# Mutating a minibinder against a DUF695 protein

The target is a DUF695 domain-containing protein from Chryseobacterium.

Target sequence: MTEDLRNIITEQDEWSIAEGENNQHLFILRFRPHLLPFVKTQKYNNRLIVLLEYKTITSDLLPSDDQLELFERIENDIITEIENNLSSVLAFVYTGNGKREWHFYTQNIQEAEHKINKVLDRINYSETIQLQEEEDPEWQEYHSVLLGAED

Starting binder sequence: MSLPLSEELLAELAAEFGDEIEPRLDTVMYYGGAEARPLATVPPASRELSARVSDAAIRIARKYLARQRRRAQ

Predicted structure:
């Protein structure tokens, strides 16, 4: 089943998109609903969050077109660096309330942070991008995203 | 307290992406204690497409929310 993990994030890589609202501000979730095989390995015990707090000028707190283009470049570069060897996987992405969050699960937090920092050093972005980590061996945050989708 | 934006987002996403997405309207989701509504599934081998669909949803939402603000004034 471990060779099937690569297929899940390549040939069988399906995404879902959802809209939500927190404190009357819209957010968009984008997520991979089929990562339970990764959870079952018990090797991806840390959630690594790449947090970008973007400036907003409208009360909807959503990013501009230029900001969205930047976020897409950041995501593409990070995925290229960290998913090829299956040591890390992007599980879901949050956008809203002045925040863009990429949530990864990883087998090796130090390796993942190093590779992500290499990408971020190449990107000449004026705002601070933070890396946060949490132990999440049961993937509780991911399951909260999935729970509404499973019934 | 419905989310009428979900219907407008889906309609405009369907117009922009056509058969590249499949609408999803059936299950309520949760994140951080907030309800979320599925809008679409992006078929396999297409992370980059999913980002474009999500970005389009954000652009459409900005336009709709700006219109709502003007009406409320």
């Amino acid at each position: 089943m471990t060779e099937d993990l690569r297929n899940i994030i390549t040939e069988q890589d399906e995404w879902s998109i959802a809209e939500g609202e927190n404190n009357q501000h819209l957010f968009i979730l984008r997520f991979r609903p089929h990562l339970l095989p990764f959870v079952k390995t018990q090797k991806y015990n840390n959630r690594l969050i790449v947090l970008l707090e973007y400036k907003t000028i409208t009360s909807d707190l959503l990013p501009s077109d230029d900001q969205l283009e930047l976020f897409e470049r950041i995501e593409n570069d990070i995925i290229t660096e960290i998913e090829n060897n299956l040591s890390s996987v992007l599980a879901f992405v949050y956008t809203g309330n002045g925040k863009r969050e990429w949530h990864f699960y990883t087998q090796n937090i130090q390796e993942a942070e190093h590779k992500i920092n290499k990408v971020l050093d190449r990107i000449n972005y004026s705002e601070t991008i933070q890396l946060q980590e949490e132990e999440d061996p049961e993937w509780q945050e991911y399951h909260s995203v999935l729970l509404g989708a499973e019934d | 307290m419905s989310l009428p934006l979900s219907e407008e987002l889906l309609a405009e996403l369907a117009a922009e992406f056509g058969d590249e997405i499949e609408p999803r309207l059936d299950t309520v989701m949760y994140y951080g204690g907030a309800e979320a509504r599925p809008l679409a599934t992006v078929p396999p081998a297409s992370r980059e497409l999913s980002a474009r669909v999500s970005d389009a949803a954000i652009r459409i939402a900005r336009k709709y929310l700006a219109r709502q603000r003007r009406r409320a004034q």

Every structure and binding outcome here comes from computation, not from measurement.

Step 1. How would L3Q+M29I+R69A change the starting binder's interaction with the target? Prediction: It likely wouldn't change it, so the starting design remains the template, the best binder so far. In the binder's first strand, I29 keeps methionine's packing against target F31, V145 and G148 but loses A18. In its second helix, A69 gives up arginine's hydrogen bond to target S59 and salt bridge to D60, which suggests these are dispensable. Binder position 3, in the first helix, contributes little either way.

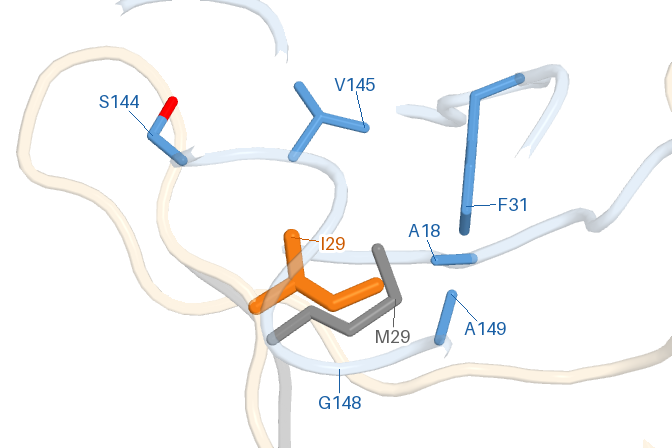
M29I near target A18, F31, V145 and G148, with the old side chain gray, the new one orange and target residues blue. Only one of the repeated predictions is pictured each time, with dashes for its possible hydrogen bonds; the discussion ignores those that don't recur across predictions.

Step 2. What is the binding consequence of R52K? Prediction: Essentially unaltered binding, and the template stays. In the binder's second helix, arginine only grazes target E72, whereas lysine forms a salt bridge with it. Such pairs often add little, because both charges must shed water to meet.

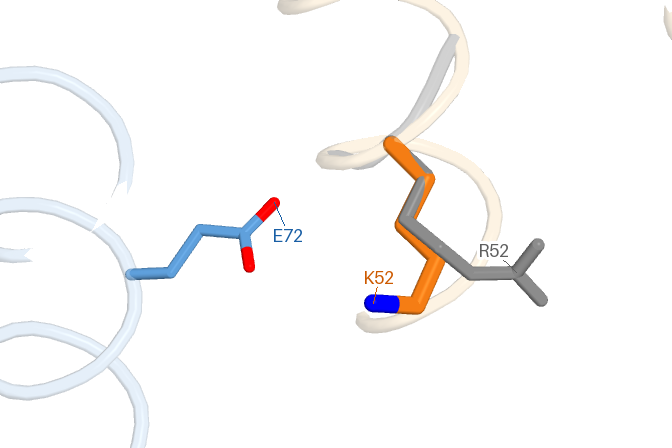
R52K beside target E72.

Step 3. Is E35D+S50D+R69L likely to make the binder stickier? Prediction: No, likely less sticky, so the mutations are dropped. In the second helix, D50 turns serine's hydrogen bond to target R30 into a salt bridge, but nearby binder R47 loses its contacts with target W15 and N76. L69 forfeits arginine's polar contacts, and second-strand position 35 stays peripheral. Since step 1 tolerates losing R69, a charge placed against the target's tryptophan is a plausible cause, though no variant isolates it.

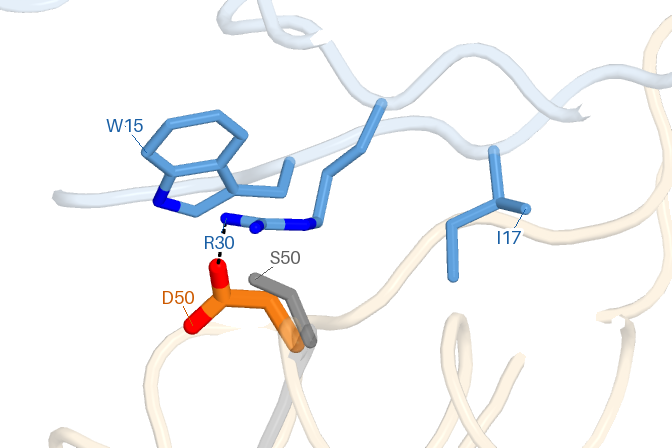
S50D with target W15, I17 and R30.

Step 4. Any binding penalty from R62N? Prediction: None, and no bonus either, so the template is unchanged. This second-helix asparagine still packs against target L62 and hydrogen-bonds to the P63 backbone. Arginine's salt bridge to target D65 and its packing against P63 and S64 disappear, so the long charged side chain seems optional.

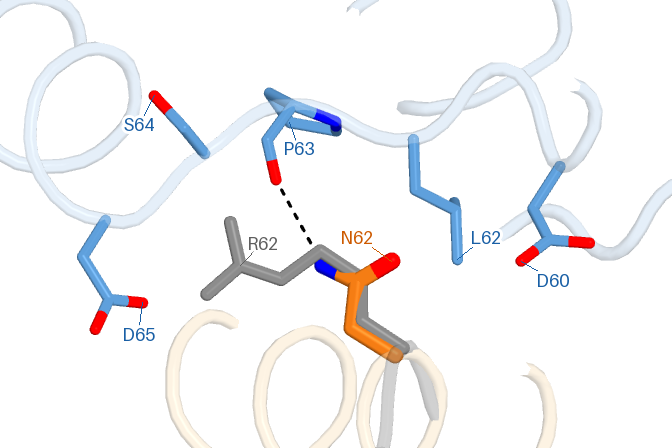
R62N beside target L62, P63, S64 and D65.

Step 5. Does P38E render the binder less effective? Prediction: No, about equally effective, and the template stands. Proline in the second strand only brushes target I17 and A18, while glutamate reaches S16 and hydrogen-bonds to it. Binder M29 and Y31 lose some packing, which may offset the gain.

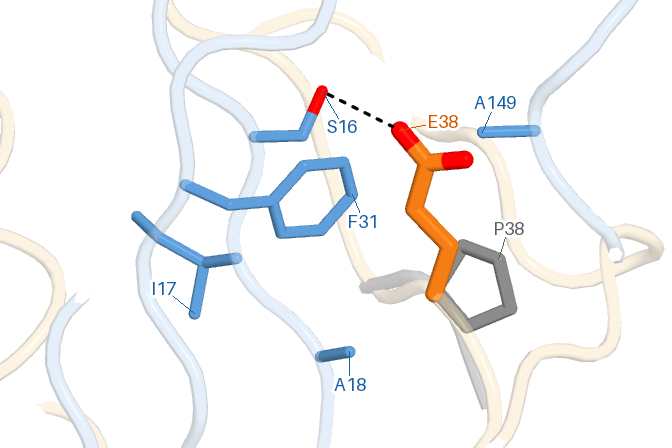
P38E near target S16, I17 and A18.

Step 6. How would L5F+Y31K+A34T change the interaction? Prediction: It likely wouldn't change it, and none is kept. In the first strand, K31 trades tyrosine's broad packing, including target F27, L29, F92 and Y94, for a salt bridge to E101, close to the like-charged K99. Binder Y30 moves onto target F27 and L29, perhaps compensating. First-helix F5 and second-strand T34 keep their predecessors' contacts with target L26 and F27, respectively.

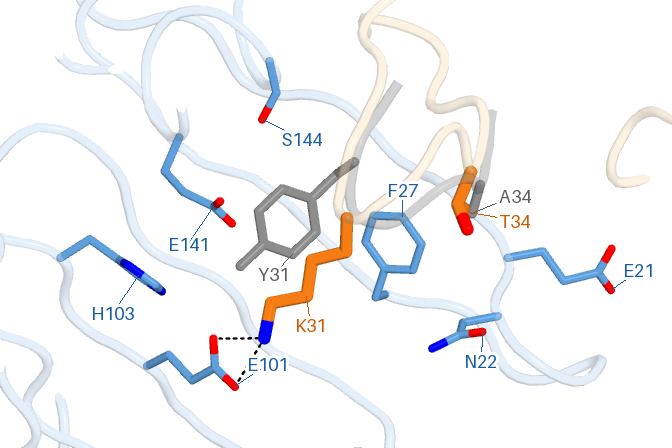
Y31K and A34T near target F27, E101 and E141.

Step 7. What does L5F alone mean for binding? Prediction: Unaltered binding, with the same template going forward. Leucine and phenylalanine both rest against target L26 from the first helix, and the larger ring finds no additional partner.

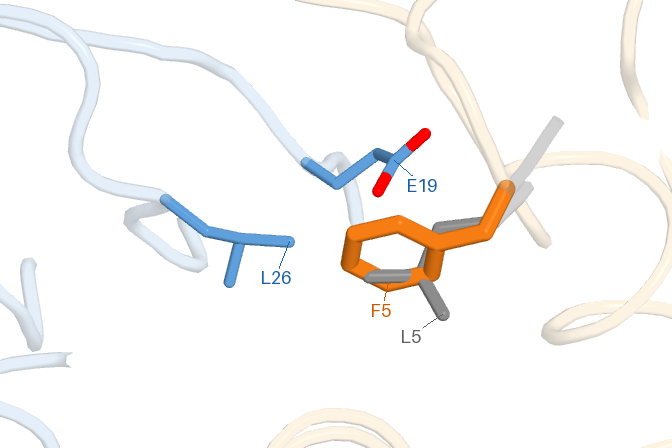
L5F with target E19 and L26.

Step 8. Is M29F likely to make the binder stickier? Prediction: Yes, likely stickier, and this becomes the template. The first-strand phenylalanine keeps methionine's contacts with target A18, F31 and V145, loses G148, and adds S16 and L146. Neighboring binder Y30 gains a backbone hydrogen bond with target V145 and packs against L147. A rigid ring may fill this largely hydrophobic patch and seat the strand better than methionine or isoleucine.

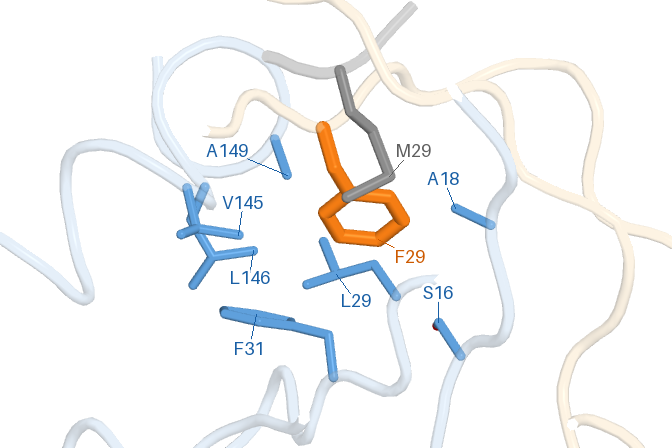
M29F among target S16, A18, F31, V145 and L146.

Step 9. Any binding penalty from Y31M+A61E? Prediction: Yes, a large one, so both are discarded. First-strand M31 touches only target E141, abandoning tyrosine's packing against F27, F92, Y94 and H103 and its hydrogen bonds to E101 and H103. In the second helix, alanine lies loosely by target L26 and L62, but E61 pairs with R30 and R100 as the whole binder shifts. Either mutation could be responsible, and step 6 cautions against blaming the lost tyrosine alone.

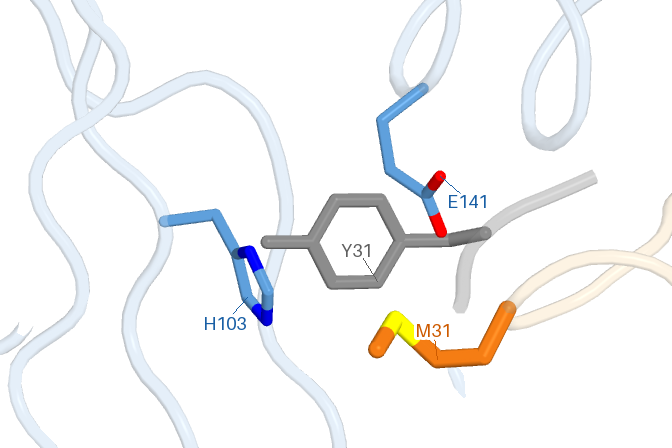
Y31M near target H103 and E141, with the old binder overlaid on the new pose.

Step 10. Does P38L+A51Q render the binder less effective? Prediction: No, more effective, and the pair joins the template. Both replace residues that hardly reach the target. Second-strand L38 packs against target F31, which binder F29 releases. Second-helix Q51 lies against target E72 and E75 and hydrogen-bonds to E75 and N76. A neutral amide plausibly suits this acidic helix, as leucine suits the aromatic ring, but their contributions cannot be separated.

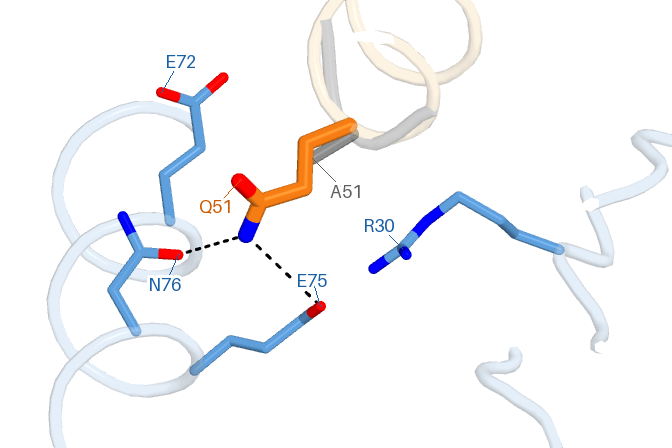
A51Q with target R30, E72, E75 and N76.

Step 11. How would V42I+A57R change the interaction? Prediction: It would weaken it, so the template stays. Second-strand I42 keeps valine's backbone bond to target W15 and adds packing against W15 and I17. Second-helix R57 presses on target I28, which alanine only skims, and forms a salt bridge with E19. Meanwhile binder S6 loses its hydrogen bonds to E19 and L5 leaves target L26. The added bulk may displace the first helix.

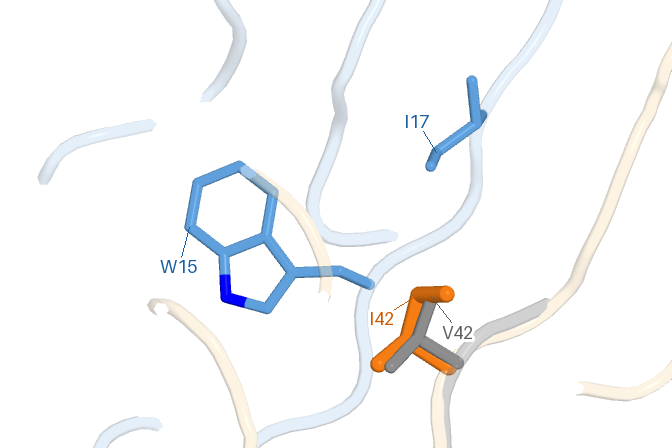
V42I against target W15 and I17.

Step 12. What is the binding consequence of L9I+L38P+Q51A? Prediction: Reduced binding, and the mutations are not kept. The two reversions remove leucine's packing against target F31 and glutamine's hydrogen bonds to E75 and N76. In the first helix, I9 also loses leucine's contact with target E19. This agrees with step 10, although L9I may share the cost.

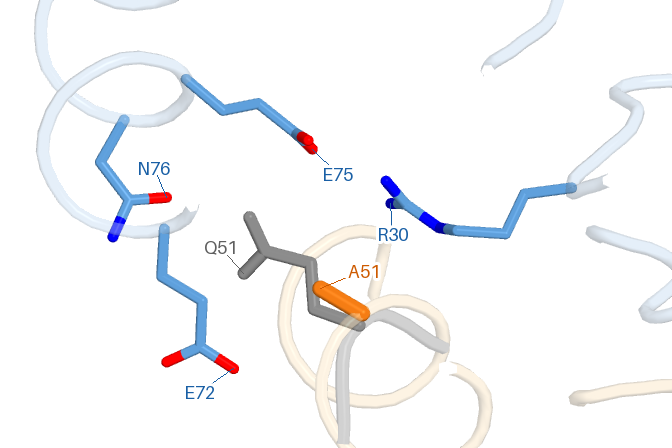
Q51A near target R30, E72, E75 and N76.

Step 13. Is M1L+T41Y+A45S likely to make the binder stickier? Prediction: Yes, likely stickier, giving a new template. At the binder's N-terminus, where methionine has no lasting contact, L1 packs along target E19, G20 and E21 and makes a backbone hydrogen bond to E21. Second-strand Y41 keeps threonine's packing against target E14 and hydrogen-bonds to it instead of S16. Loop residue S45 loses alanine's backbone bond to target D13. Better coverage at both ends of the target strand may explain the gain, but no mutation is tested alone.

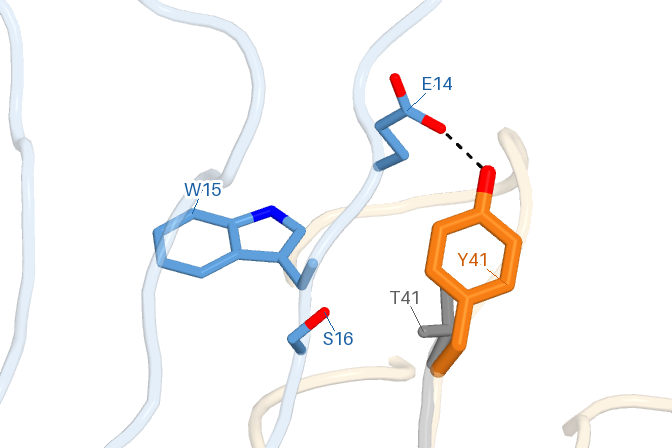
T41Y with target E14, W15 and S16.

Step 14. Any binding penalty from A15E? Prediction: None, and no bonus either, so the template holds. Neither side chain at this first-helix position makes a persistent target contact, so the added charge probably just meets water.

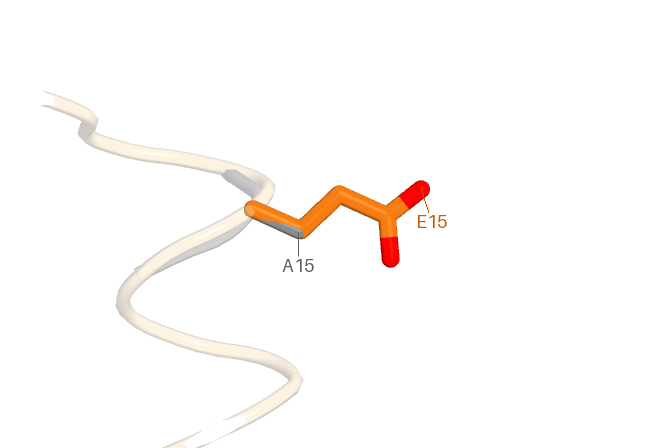
A15E, with no target residue near enough to draw.

Step 15. Does G32R+S54A render the binder less effective? Prediction: No, about equally effective, and neither is adopted. Replacing a loop glycine that makes no stable contact, R32 forms a salt bridge with target E101 but sits near K99, so attraction and repulsion may cancel. Second-helix A54 packs against target R30 as serine does, suggesting the hydroxyl matters little.

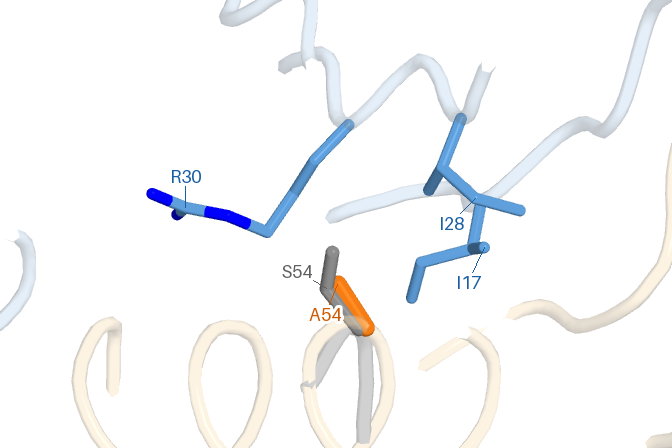
S54A near target I17, I28 and R30.

Step 16. How would A36V change the interaction? Prediction: It likely wouldn't change it, and the template is retained. Second-strand valine packs against target A18, F27 and L29, where alanine makes only glancing contact. Binder F29 loses target L29, so the packing may simply be redistributed.

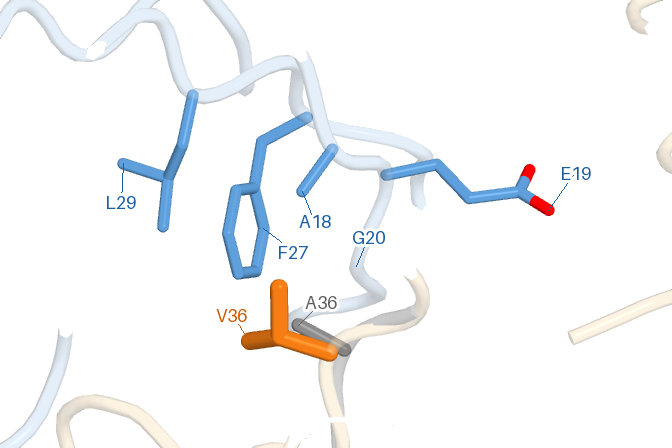
A36V among target A18, F27 and L29.

The best design overall is the template from step 13, carrying M1L+M29F+P38L+T41Y+A45S+A51Q. It has a confidently modelled interface and is predicted to bind far better than the starting design.

Final binder sequence: LSLPLSEELLAELAAEFGDEIEPRLDTVFYYGGAEARLLAYVPPSSRELSQRVSDAAIRIARKYLARQRRRAQ

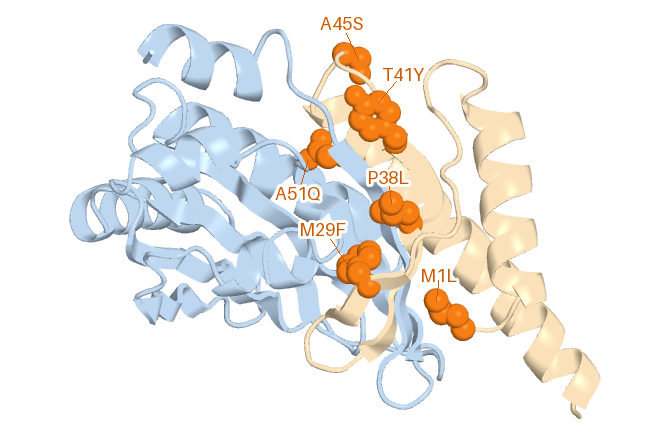
The final complex, with the target pale blue, the binder pale orange and side chains that differ from the start as orange spheres.

For this target, the predictions favor a binder strand, positions 37 to 42, that pairs backbone to backbone with target W15, I17 and E19. Hydrophobic side chains cover the adjoining surface: binder F29 on target A18, L29 and V145, L38 on F31, and Y31 on F92 and Y94. The ring at 29 has the clearest support, since it improves predicted binding on its own. L1 and Y41 are favored as part of a group.

Along the binder's second helix, the models favor R47 and Q51 as polar partners for target E75 and N76, a small neutral residue at 50 beside W15 and R30, and hydrophobic I58 against I28 and L68. Positions 62 and 69 appear tolerant.

The predictions argue against reversing 38 and 51 to proline and alanine, and against charges at 50, 57 or 61, although each of these is tested only alongside other mutations. Extra salt bridges bring no predicted gain here, and added packing seems of little use when it displaces contacts the binder already makes.